Reshaping a minibinder against a MarR family regulator

The surface this binder covered, on a MarR family transcriptional regulator from Serinibacter arcticus, was mostly helical. It combined a charged region rich in arginine with a nonpolar stretch of valine, leucine and phenylalanine.

Target sequence: MSDVADLAARGAWKQTESLTLLREVMGLESGVRAHLASATGLSETEVQALEHLSRRPIGPAEIARLLDVSTAASTGIVDRLEAKGHVERRPHGRDRRRTEVVLTDSARREVVSHLGAMFRSIAEVDASLTEEERVVVVRFLRGAITAAEAAS

Starting binder, 66 residues: MDEVIEKVKKIIREAGNKLEFSEEVQDSIISIVVDILKEAEENGEDEEEAFEEAKYIAAALLYGFL

Computed backbone of the complex, before any changes:
Amino acid sequence: MSDVADLAARGAWKQTESLTLLREVMGLESGVRAHLASATGLSETEVQALEHLSRRPIGPAEIARLLDVSTAASTGIVDRLEAKGHVERRPHGRDRRRTEVVLTDSARREVVSHLGAMFRSIAEVDASLTEEERVVVVRFLRGAITAAEAAS
Amino acid sequence: MDEVIEKVKKIIREAGNKLEFSEEVQDSIISIVVDILKEAEENGEDEEEAFEEAKYIAAALLYGFL
């Protein structure tokens, strides 16, 4: 804080509203997961499992690794999700001895019911931009992503 | 409506490939969104509004877990 204030006082660094708003947006991620968990009656870990399953079917052992939990905990998570109709177990497509877990269409529709309004609002904001305004927004966001990737 | 469905499928395929969704999951997302568009058509809903709604739903399905 004091180093930034010193730079700003000398004109070497400016704290603009765009930088403040970017930081606020970047801080919202954990709030979205917590909100979805509360709205669906799931734990945050269960929502994390659904996040991975939303992209492709995966087996219980991979779920355990992705969530950094024991295989017993992974089995329990899958059991709870299956009991609620959010996932199904099935034989692997070409290796029937292996089991994979698949997200149901019901689970996908439930995510839409809880997050759809937020995405609609964000999409409407984007649609309200002129083409010229969108170019500027894209340039700024791309630059921020590049900077974040360089720091990692 | 056929043109709208094809536009939506293209959007989902492009985003799904970029985000590394499996083809099977992309098919599931497409099926959900196409069903919504066909329901809108059966109910006599405005095609432009149905298309915008379909795009929002597709976005929620593709980006909602990010």

Every structure and outcome here was computed, so better or worse binding describes a predicted interface that no experiment has checked. Each variant was compared with the parent sequence, meaning the best design up to that point.

The first mutation, E20G, replaced a binder loop glutamate that only grazed the target's Arg55. Predicted binding was about the same, and the parent stayed. Glycine grazed Arg55 too, suggesting that the glutamate had added little despite its complementary charge.

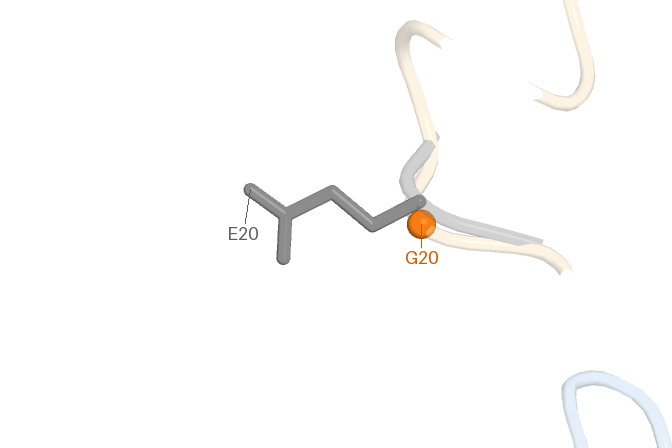
E20G, with no target residue near enough to draw; close-ups show the old side chain in gray, the new one in orange and target residues in blue. Dashes in these pictures mark polar contacts in a single prediction; a bond that most other predictions lack is treated as absent in the text.

F21M changed the neighboring phenylalanine, which lay against the target's Ser54 and Arg55. The variant was predicted to bind about as well and was not kept. Methionine only brushed those residues, so close ring contact appeared dispensable.

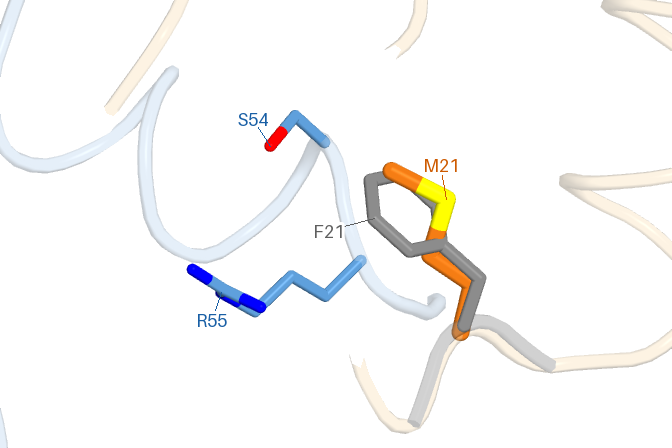
F21M beside the target's Ser54 and Arg55.

I32V and F65P came together. In the binder's second helix, Ile32 touched the target's Asp105, Arg108 and Arg109, while Phe65 in its tail met target residues Leu36, Leu50, Glu51, Ser54 and Val111. Predicted binding hardly moved, and neither was adopted. Valine kept the same partners, but proline only skimmed the surface. The binder's Ser28 gained hydrogen bonds to the target's Asp105 and Arg108 as its Ser22 lost hold of Arg55, so gains and losses may have canceled.

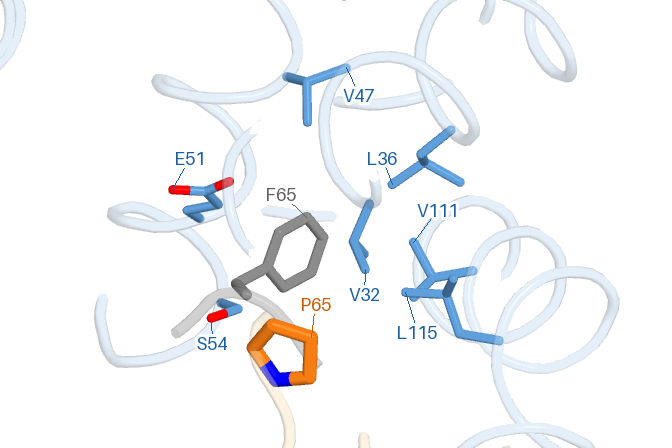
F65P with target residues including Val32, Leu36, Glu51, Val111 and Leu115.

D35K reversed the charge of a second-helix aspartate that formed a salt bridge with the target's Arg109. The prediction was essentially unchanged, leaving the parent in place. Lysine found no steady partner, which suggested that this bridge mattered little.

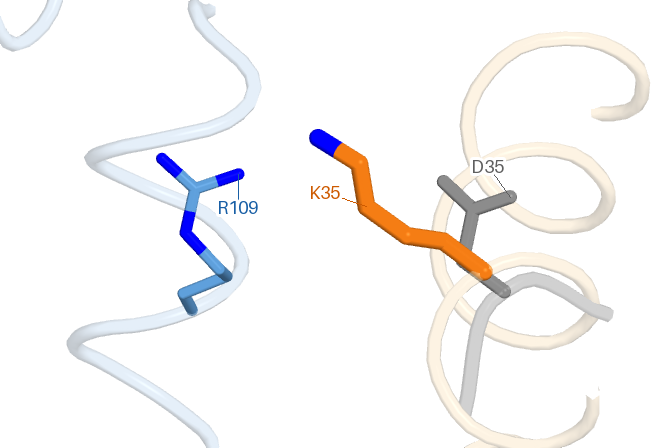
D35K near the target's Arg109.

Next came L19F and Y63E. The backbone of the binder's Leu19 hydrogen-bonded to the target's Arg55, and its third-helix Tyr63 rested on the target's Phe119. The pair was predicted to bind much like the parent and was set aside. The hydrogen bond survived, as a backbone bond can when the side chain changes, while glutamate made only slight contact with Phe119.

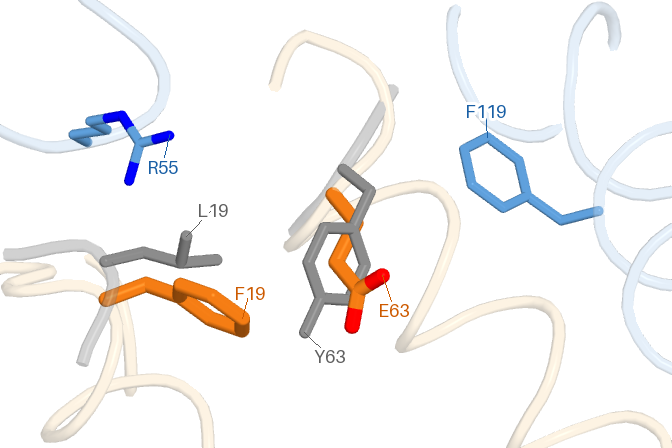
L19F and Y63E with the target's Arg55 and Phe119.

A59I and A60S altered the binder's third helix, where Ala59 grazed the target's Phe119 and Ala60 sat against it. Predicted binding stayed level, as did the sequence carried forward. Isoleucine made no lasting contact, and serine touched the target's Val112 instead. Neither seemed to add useful nonpolar coverage.

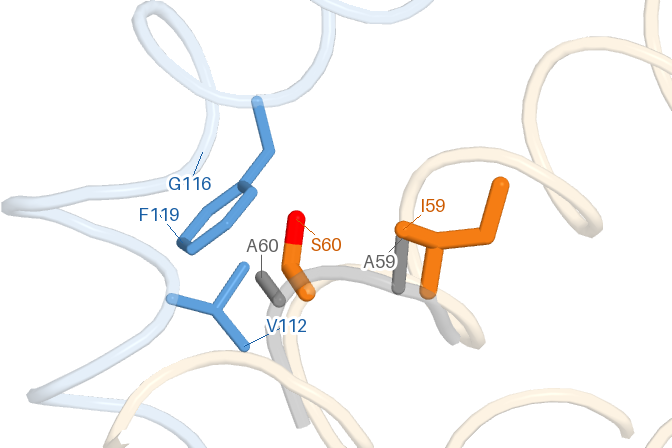
A60S and A59I with the target's Val112, Gly116 and Phe119.

L61I and Y63R fell in the same helix. Leu61 lay against the target's Arg108 and Val112, and Tyr63 against its Phe119. This variant was predicted to bind worse and was dropped. It could not be placed on the target with confidence, so contacts offered no explanation. Isoleucine's branching near the backbone might have disturbed the fit, or arginine might have suited an arginine-rich target poorly. Losing tyrosine had already been tolerated.

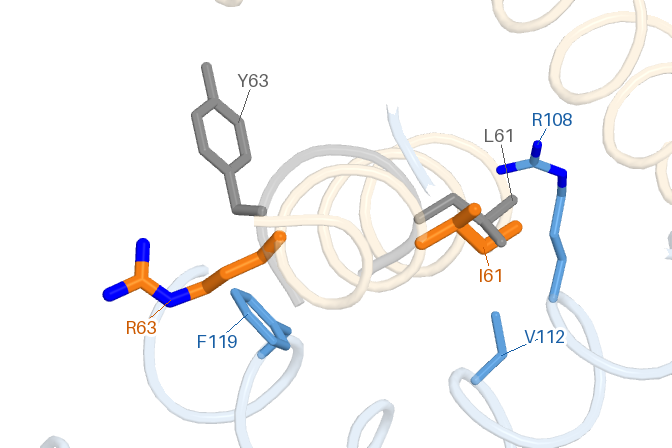
L61I and Y63R laid onto the parent's pose, with the target's Arg108, Val112 and Phe119.

S31R and A60L changed a second-helix serine with no steady target contact and the alanine against the target's Phe119. The variant was predicted to bind better and became the parent sequence. Arg31 formed a salt bridge with the target's Asp105, and Leu60 reached across its Val112, Leu115 and Phe119. The binder's Ser28 also hydrogen-bonded to the target's Asp105 and Arg108, though a few packing contacts elsewhere lapsed. Pairing charges and covering nonpolar surface could both have helped, and neither mutation was tested alone.

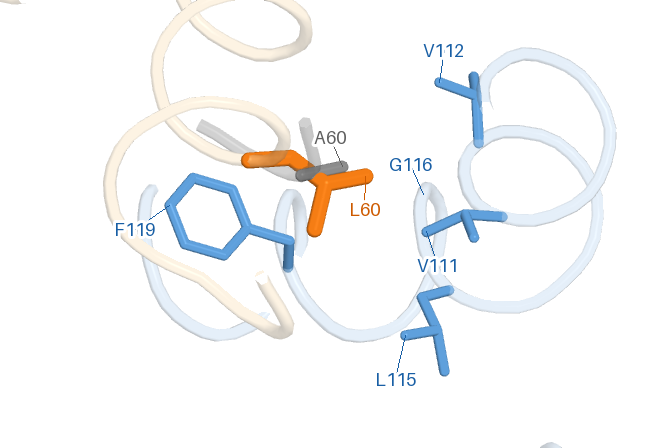
A60L among the target's Val111, Val112, Leu115, Gly116 and Phe119.

F21W and E24F replaced the binder's ring against the target's Ser54 and Arg55 and its second-helix glutamate paired with the target's Arg90. Predicted binding worsened, and both were discarded. Phe24 touched the target's Pro57, Arg90 and Val102 but could form no salt bridge, and Trp21 held only Arg55. The backbone hydrogen bonds from the binder's Leu19 and Ser22 to Arg55 disappeared, so the added bulk may have displaced the loop.

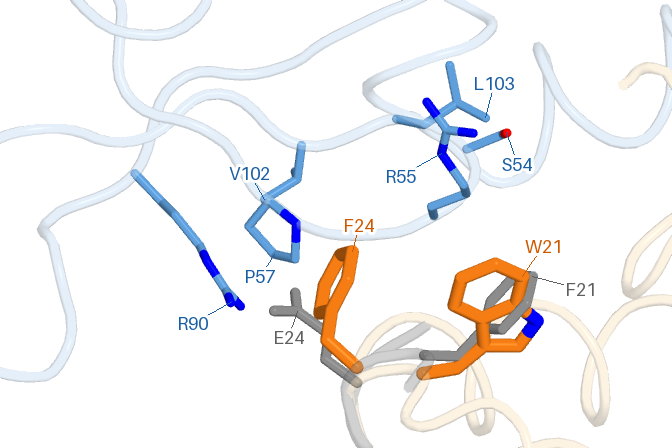
E24F and F21W with target residues including Ser54, Arg55, Pro57, Arg90 and Val102.

L19H and L60F revisited the binder residue whose backbone bonded to the target's Arg55 and the leucine spanning its Val112, Leu115 and Phe119. Little changed in predicted binding, so the leucines stayed. Histidine preserved the backbone bond, and phenylalanine added the target's Val111 to the existing partners. The patch apparently accepted either large nonpolar side chain.

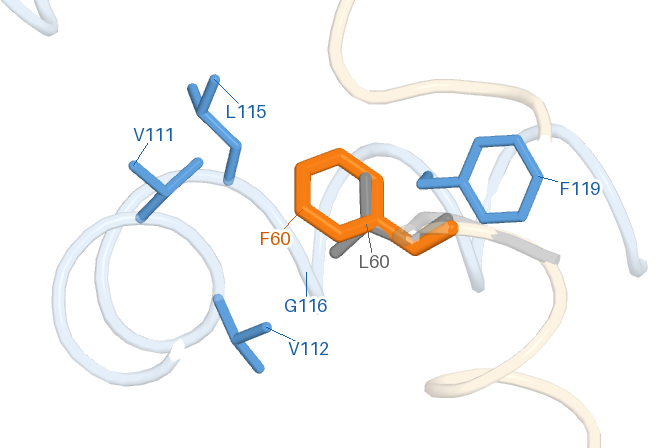
L60F with the target's Val111, Val112, Leu115, Gly116 and Phe119.

V25A trimmed a second-helix valine that touched the target's Arg55 and Arg108. This single mutation was predicted to bind better and was carried forward. Alanine kept the Arg55 contact, while the binder's Ile29 and Leu61 now met Arg108. The smaller side chain probably let that arginine settle against other nonpolar groups, and alanine also suits a helix better than valine does.

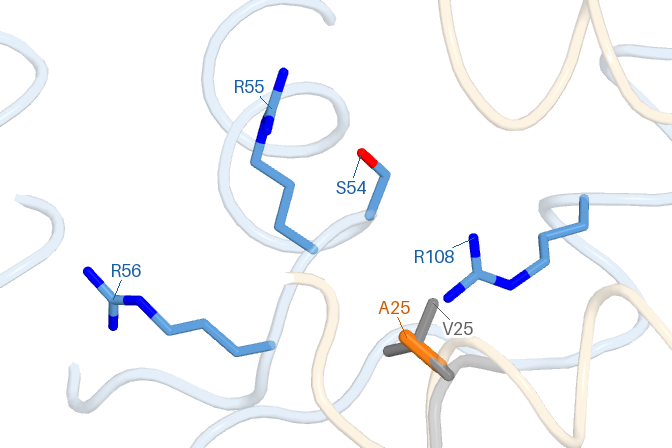
V25A with the target's Ser54, Arg55, Arg56 and Arg108.

F21Y and R31N added a hydroxyl to the binder's ring beside the target's Ser54 and Arg55 and replaced the arginine paired with its Asp105. The result was predicted to bind worse, and the parent was retained. Tyrosine kept both contacts, whereas the shorter, neutral asparagine only brushed the target's Arg109. The missing salt bridge was the likelier cause, although the hydroxyl could not be ruled out.

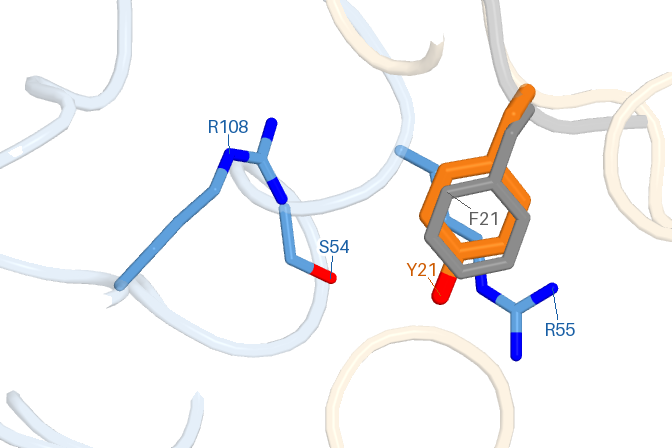
F21Y with the target's Ser54, Arg55 and Arg108.

I32V and I57A shortened two binder isoleucines, one then against the target's Arg108 and Arg109, the other in the third helix against its Val112. Predicted binding improved, and both entered the parent sequence. Val32 touched the target's Asp105 and Arg109, Ala57 still met Val112, and the binder's Leu61 gained the target's Val111. Less bulk may have let the helices seat more snugly, even though the binder's Glu53 lost its salt bridge to the target's Arg120. I32V had earlier been part of a neutral pair, but that did not establish which mutation helped here.

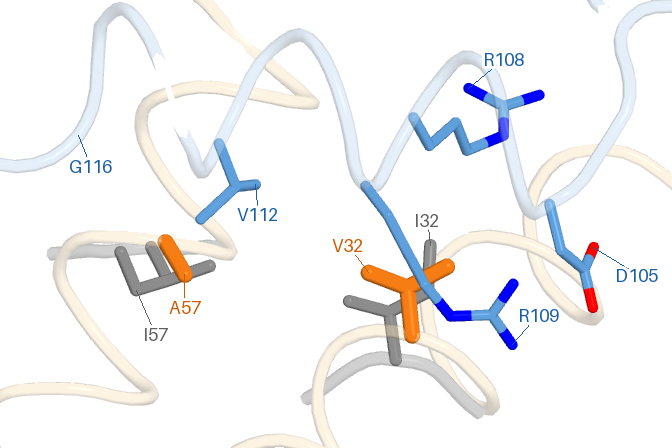
I32V and I57A with the target's Asp105, Arg108, Arg109, Val112 and Gly116.

S22A removed a hydroxyl from the binder's loop. Ser22 touched the target's Arg56 and bonded to the backbone of its Arg55 through both backbone and side chain. The variant was predicted to bind equally well, and serine stayed. Alanine kept the backbone pairing and the Arg56 contact, implying that the hydroxyl was optional.

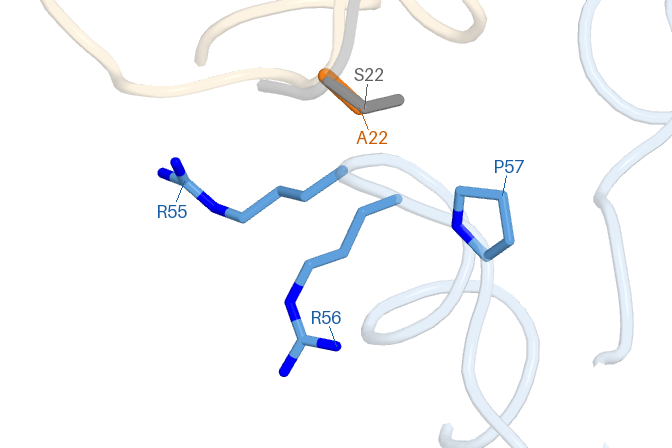
S22A with the target's Arg55, Arg56 and Pro57.

F65P then returned on its own, with the binder's Phe65 now resting on the target's Glu51 and Val111. There was no clear shift in predicted binding, and it was not kept. Proline touched the target's Val32, while the binder's Leu66 picked up the target's Leu36 and Glu51. The tail seemed able to rearrange and compensate.

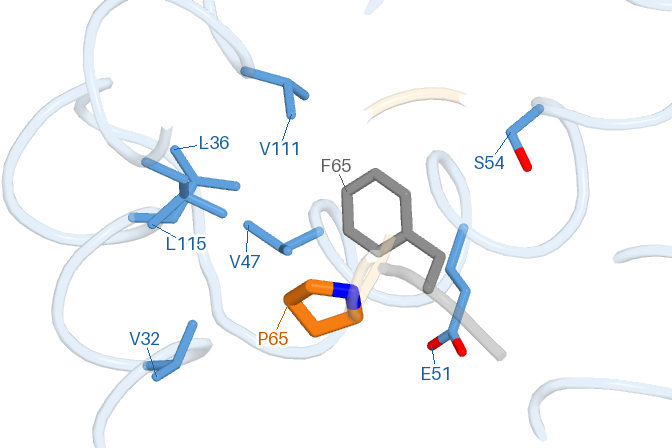
F65P with target residues including Val32, Leu36, Glu51 and Val111.

F21D and V32M replaced the binder's ring against the target's Ser54 and Arg55 and its valine against Asp105 and Arg109. This variant was predicted to bind far worse and was rejected. Asp21 formed a salt bridge with Arg55, and Met32 added the target's Arg108. However, the binder's Asp35 lost Arg109, and its Ala57 and Leu60 lost the target's Val112 and Val111, respectively. Methionine may have propped the interface open, or aspartate may have been costly to shield from water in a formerly nonpolar spot.

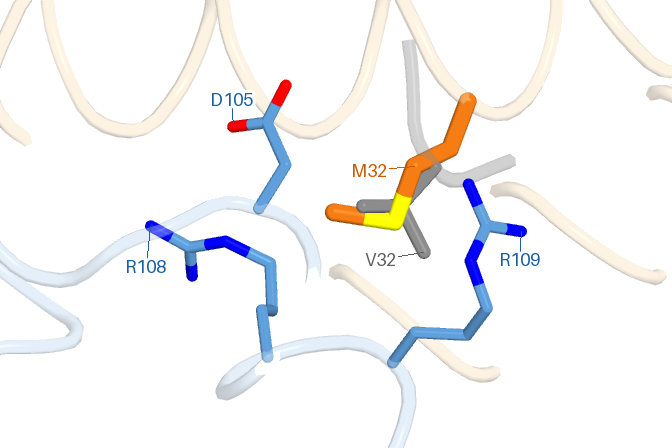
V32M with the target's Asp105, Arg108 and Arg109.

The best design overall carried V25A, S31R, I32V, I57A and A60L. It had a confidently modelled interface and was predicted to bind far better than the starting binder.

Final sequence: MDEVIEKVKKIIREAGNKLEFSEEAQDSIIRVVVDILKEAEENGEDEEEAFEEAKYAAALLLYGFL

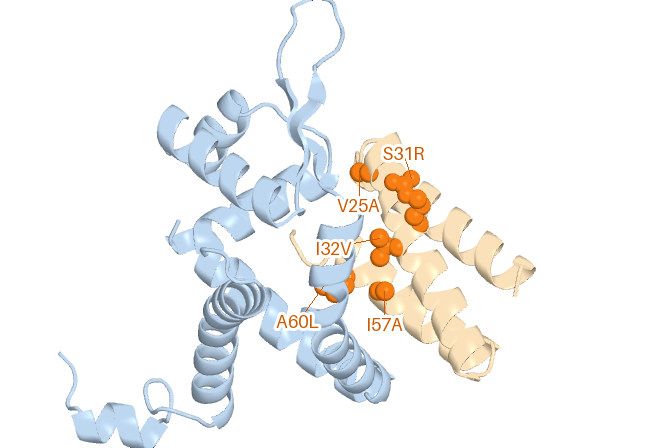
The final complex, with the target in pale blue, the binder in pale orange and side chains that differ from the start as orange spheres.

Against this target, the predictions favored a large nonpolar side chain, leucine or phenylalanine, at binder position 60 to cover the target's Val111, Val112, Leu115 and Phe119, with Leu61 kept alongside. They favored arginine at binder position 31 to pair with the target's Asp105, supported by Ser28 bonding to Asp105 and Arg108. Nearby they preferred less bulk, with alanine at binder position 25 and the combination of Val32 and Ala57. Only the alanine at 25 showed a predicted gain in isolation.

Around the target's Arg55, the favored designs kept backbone hydrogen bonds from binder positions 19 and 22, a nonpolar residue such as phenylalanine at 21, and Glu24 paired with the target's Arg90. Binder positions 19, 20, 22, 35 and 65 tolerated the substitutions tried. The predictions argued against the pairs L61I with Y63R, F21W with E24F, F21Y with R31N, and above all F21D with V32M, where a new salt bridge came with lost contact on the target's nonpolar patch.